Q: What surface of the target does the binder cover?

A: The target is a cyclic nucleotide-binding domain-containing protein from Pseudomonadota. The binder, an 85-residue minibinder, lays its second and third helices across a largely hydrophobic helical face and reaches the charged loops beside it. All structures and binding changes here are computed predictions, not measurements.

Q: The target sequence is: MNAPLPAVLRFDIQGLAAAITHSHASDALRCQFTQQQWEILAGYMQPFAMQPGQVLIERGSNDQTLYFIESGTLSVHYEDDKGRIRLALVASGTVIGEGAFFSRLPRNATVQASNASKVWCLTALRFKELANRHSPIALELTLAMGGVLAKRLYNRPKRVAVT

The starting design is: GIDELRRELEDLARRLANSDNENIKQAALAIFQIIAEIEEYAEDLRRGRDGGDRRRARRRLREAISIFVNFFDILQSAFRAHRRQ

This is the structural model for those sequences.
Amino acid sequence: MNAPLPAVLRFDIQGLAAAITHSHASDALRCQFTQQQWEILAGYMQPFAMQPGQVLIERGSNDQTLYFIESGTLSVHYEDDKGRIRLALVASGTVIGEGAFFSRLPRNATVQASNASKVWCLTALRFKELANRHSPIALELTLAMGGVLAKRLYNRPKRVAVT
Amino acid sequence: GIDELRRELEDLARRLANSDNENIKQAALAIFQIIAEIEEYAEDLRRGRDGGDRRRARRRLREAISIFVNFFDILQSAFRAHRRQ
């Protein structure tokens, strides 16, 4: 057990922090945390790697977990207001799963990796624990997700899905 | 009914719009846009859209209301905890 793990299998919250801080995407998660706050948040999350085509969220499932994208691109397959299935791409530096997290309703879209990706998950239970013990972090994260909701609801077409 | 739920969203948006926090103001703007879209769906329902359109519109309204009610509840809880230091 003397060889270090390859870089692709190592996870450090600063990778996610950099992706969020440096994102130029319109729906980037706009939050500001100190290094200590990032480390606290990391203790409530579980990172993992995804392969191309791997499904992260399945439409209709009863799951309220938030996923933060450190690297890679995810595809979102959702139903528009006319019942047609649409495709959207989501870059790193943001969150997905926010729709069901807030709505508490079944997932309204299927999300899968378009390429090799790294994500961090935060379950609804862990979010509640975070909010109870570190309310400034939970507040900042919630405010940032409000910004993401706003951006995704204003994208053209105006009815682009919230996941 | 739908009109009651729309008024509930309007009340939430007005409370959020009074905030000094820019992110909260942006959330309020998004709620106002959703209210406009909900009214468009409600008008489509009154024009006799088929059952599938009606079911999709109700689902979207229910989801939007749930999102913003819970978003507001989480904000209020975190804000109160923050004030306690």

Binder A78 rests against target L139. Would A78->K leave the binder binding any differently?

A: No, predicted binding is essentially the same, so the starting design remains the working design. The lysine only grazes target K128 and A131. Binder F68 and F79 gain packing while I74 loses some, which may even out.

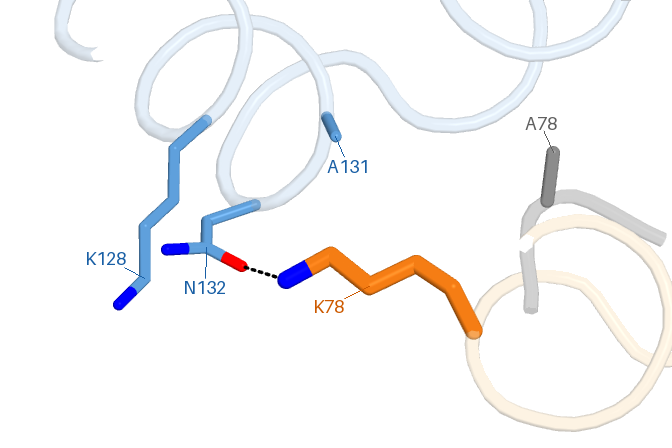
A78->K near target K128, A131 and N132, with the old side chain gray, the new one orange and target residues blue. Throughout, dashed lines are the polar contacts of just the one model drawn; only those that persist from model to model count as bonds in the text.

Q: Binder I24 packs against target L143, and binder H82 brushes target S135 and P136. How would I24->E/H82->V change the interaction?

A: It is predicted to strengthen it greatly, and this variant becomes the working design. E24 still meets L143, while V82 settles against target S135, P136 and L139. Farther off, binder E37 forms a salt bridge and Y41 a hydrogen bond with target R156. Valine plausibly suits its mostly nonpolar patch, but neither edit can be credited alone.

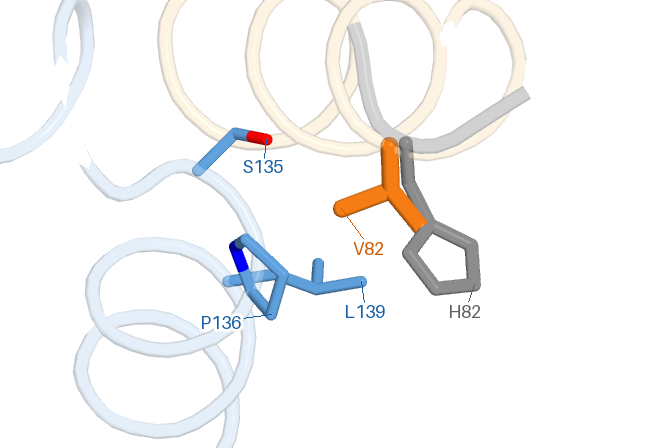
H82->V beside target S135, P136 and L139.

Q: Binder N23 hydrogen-bonds to target E140 and the R30 backbone, and touches L143. Binder F79 lies on target L139. Would N23->F/F79->L be worth keeping?

A: No, predicted binding declines sharply. F23 packs against target L139 and E140, and L79 keeps L139. Both hydrogen bonds vanish, a likely cost, and binder E24, L29 and A30 lose packing.

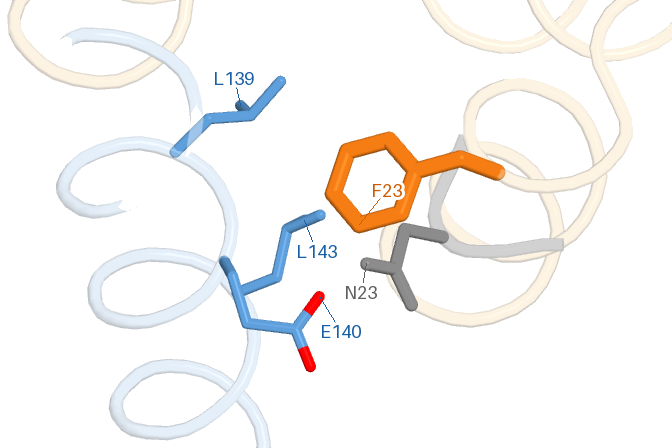
N23->F near target L139, E140 and L143.

Q: Binder F71 contacts target F102, T142 and G146, and binder F79 contacts target L139. Would F71->L/F79->Y make the binder bind any differently?

A: Essentially no differently in the prediction, so the working design stays. L71 retains only F102, and Y79 still covers L139. A smaller hydrophobic residue seems tolerable at 71, at least in this pairing.

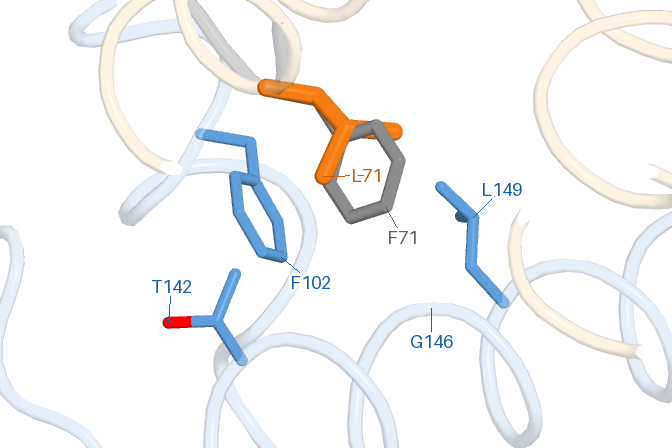
F71->L among target F102, T142, G146 and L149.

Q: Binder Q33 touches target A150 and L153. Binder R60 hydrogen-bonds to the backbone of target E79 and D80 and pairs with D81, but sits near the like-charged R156. How would Q33->L/R60->F change things?

A: The modelled interaction strengthens, and both edits join the working design. L33 adds target Y154 to its contacts, F60 packs against target D80 and D81, and binder F79 reaches target L143. Better nonpolar packing and relief of repulsion may outweigh the lost polar bonds, though each edit's share is unknown.

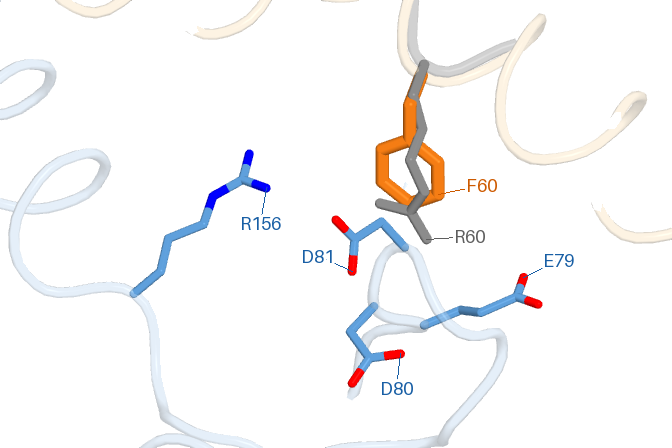
R60->F beside target E79, D80, D81 and R156.

Q: Binder E24 packs against target L143. Is E24->D worth adopting?

A: No, binding is expected to decline. Aspartate hardly reaches L143, and binder F79 loses that contact too. The charge is unchanged, so glutamate's extra length probably matters.

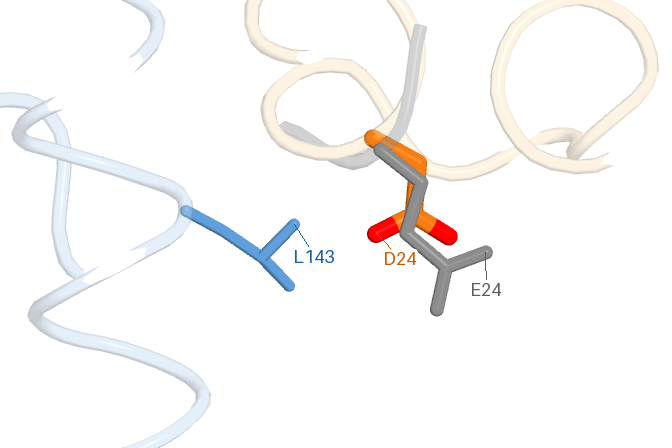
E24->D next to target L143.

Q: Binder I34 grazes target L153, and binder F71 contacts target F102, T142 and G146. Would I34->Y/F71->N alter binding?

A: Yes, it is predicted to be far weaker. The variant has no reliable placement on the target, so new contacts cannot be read. A polar asparagine on that hydrophobic patch could be responsible, as could the bulkier tyrosine.

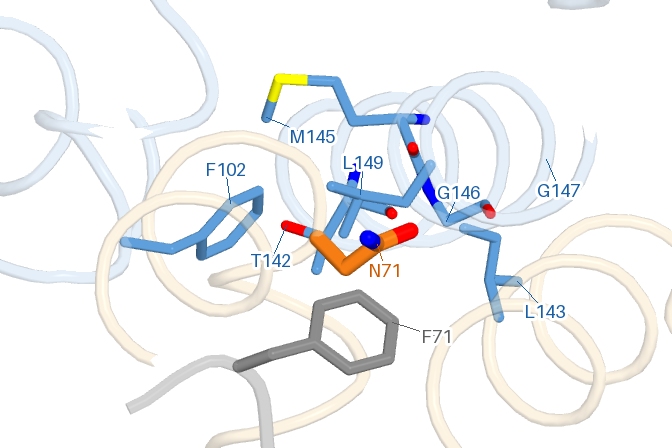
F71->N overlaid on the earlier design's pose, near target F102, T142, G146 and L149.

Q: Binder Q26 lies against target G147. What would Q26->E do to the interaction?

A: It likely wouldn't change it, by the prediction, and the edit is not kept. Glutamate is similar in shape and holds the same contact, so its charge seems to matter little here.

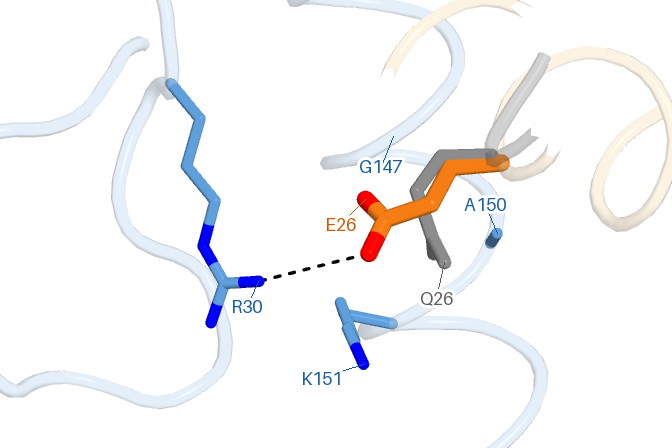
Q26->E near target R30, G147, A150 and K151.

Q: Binder A30 sits against target G146 and A150. Would A30->K be worth keeping?

A: No, computed binding falls steeply, and no dependable bound arrangement emerges. Glycine and alanine let helices approach closely, probably leaving no room for a long, charged side chain.

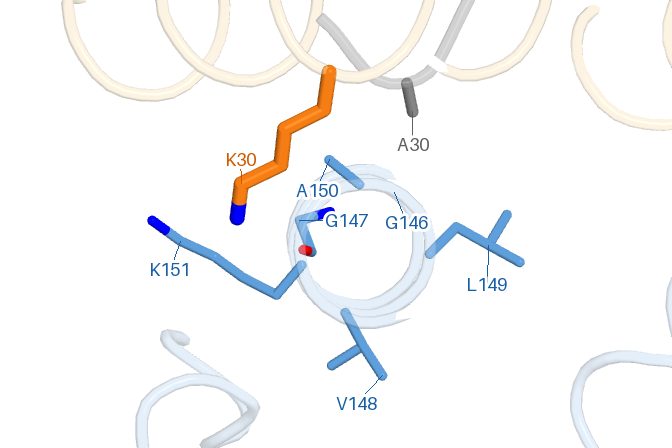
A30->K overlaid on the earlier design's pose, near target G146, L149 and A150.

Q: Binder I67 packs against target F102 and S103, and binder A78 against target L139. Would I67->E/A78->F leave binding any different?

A: Yes, much weaker in the prediction. The binder shifts: E67 adds target G99 and L149, and F78 spreads over target A131, S135, A138 and L139. Despite these additions, binder N23 loses both hydrogen bonds. A charge in nonpolar surroundings or the bulky ring might force the move.

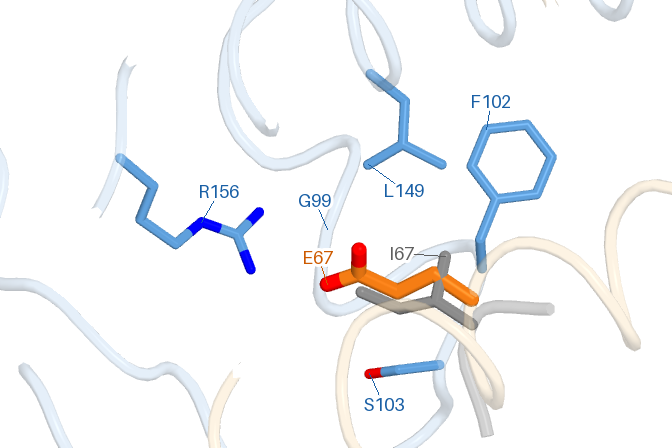
I67->E among target G99, F102, S103, L149 and R156.

Q: Binder N23 bonds to target R30 and E140 and touches L143, while binder Q26 meets target G147. How would N23->E/Q26->L affect the interaction?

A: It is predicted to weaken it greatly. L26 keeps G147 and E23 keeps L143, but the hydrogen bonds give way to a negative charge near E140. That repulsion is a likely contributor, although the leucine's effect is not separated out.

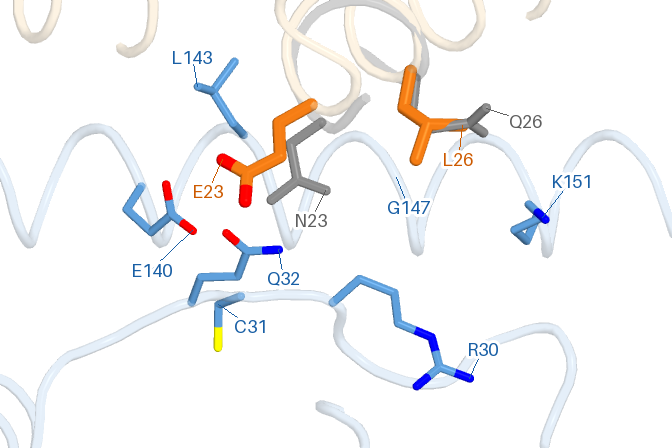
N23->E/Q26->L near target R30, E140, L143 and G147.

Q: Binder N23 has those same contacts, and binder F79 covers target L139 and L143. Would N23->D/F79->H be worth adopting?

A: No, modelled binding drops a long way. D23 loses both hydrogen bonds and faces the like-charged E140, while H79 retains only L139. Aspartate matches asparagine in size but lacks its hydrogen-donating amide, which may explain part of the loss.

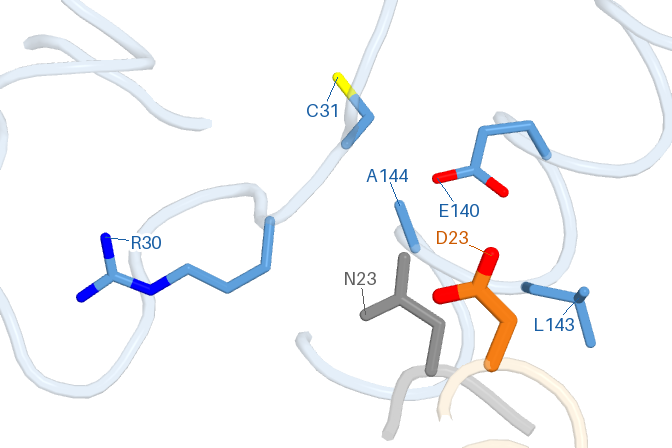
N23->D near target R30, E140 and L143.

Q: Binder D44 makes no steady contact with the target. Would D44->R change how the binder binds?

A: Yes, it is predicted to bind more strongly, and the edit enters the working design. R44 forms a salt bridge with target D81. A long, positive side chain probably suits this acidic spot better than a short, negative one.

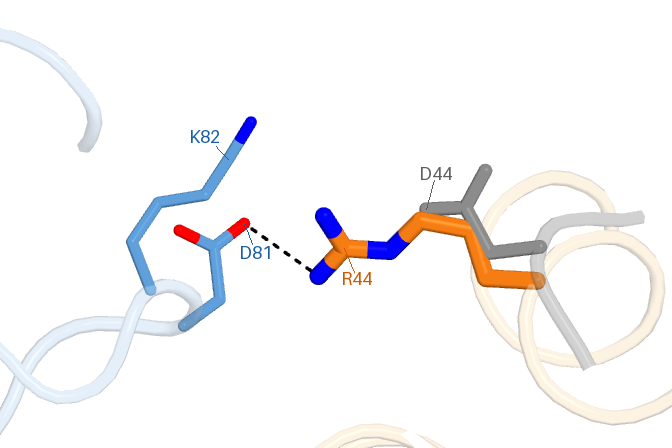
D44->R beside target D81 and K82.

Q: Binder F79 covers target L139 and L143, and binder A81 just brushes target S135. How would F79->L/A81->K change the interaction?

A: Predicted binding hardly moves, so the working design stands. L79 gives up L143, while K81 hydrogen-bonds to target N132 and packs against S135. The loss and gain may cancel.

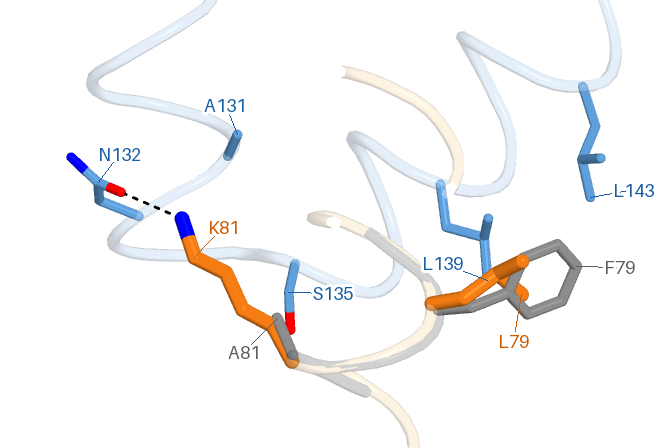
F79->L/A81->K near target N132, S135, L139 and L143.

Q: Binder N23 hydrogen-bonds to target E140 and the R30 backbone. Would N23->F alone be worth keeping?

A: No, predicted binding declines. The ring packs against target R30, C31 and Q32 but makes neither hydrogen bond. With no accompanying edit, this is the clearest sign that asparagine's polar contacts are worth more than added bulk.

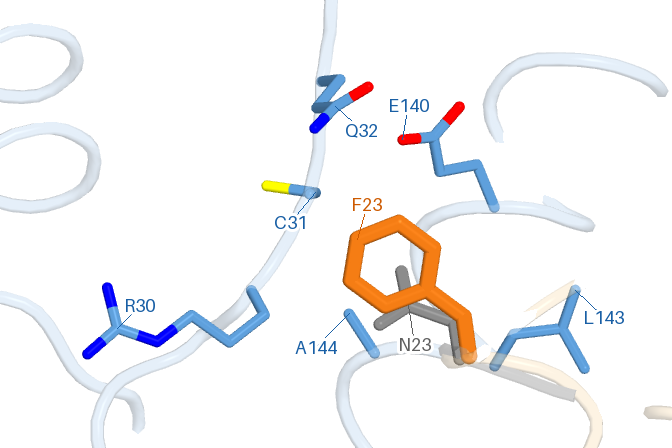
N23->F near target R30, C31, Q32 and E140.

Q: Which design comes out best overall?

A: The one carrying I24->E/Q33->L/D44->R/R60->F/H82->V, which is predicted to bind far better than the start, with a confidently modelled interface.

Its sequence is: GIDELRRELEDLARRLANSDNENEKQAALAIFLIIAEIEEYAERLRRGRDGGDRRRARRFLREAISIFVNFFDILQSAFRAVRRQ

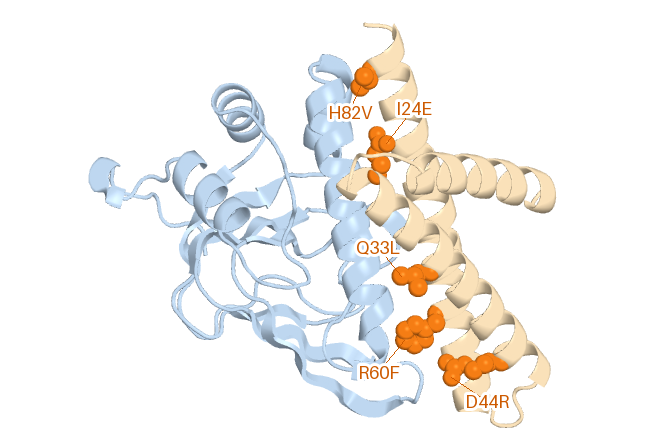
The final complex, with the target pale blue, the binder pale orange and side chains that differ from the start as orange spheres.

Q: What does this target want from a binder?

A: The predictions favor a hydrophobic core with well-matched polar groups around it. Binder I67, F71, I74 and L75 cover the patch around target F102, T142 and L143, and binder A78, F79 and V82 gather around target L139. Binder L33 covers target A150, L153 and Y154, and F60 lies against target D80 and D81. V82, L33 and F60 each arrived with another edit, so their individual worth is uncertain.

At the edges, the predictions favor asparagine at binder 23 to bond with target R30 and E140, a side chain at 24 long enough to reach target L143, and arginine at 44 to pair with target D81. Binder 30 appears to need a small residue against target G146 and A150, while 26, 79 and 81 show some tolerance.

They argue against a long, charged residue at binder 30, aspartate at 24, and acidic or aromatic replacements at 23. Polar or charged residues at binder 67 and 71 also look risky, though that evidence comes only from paired edits.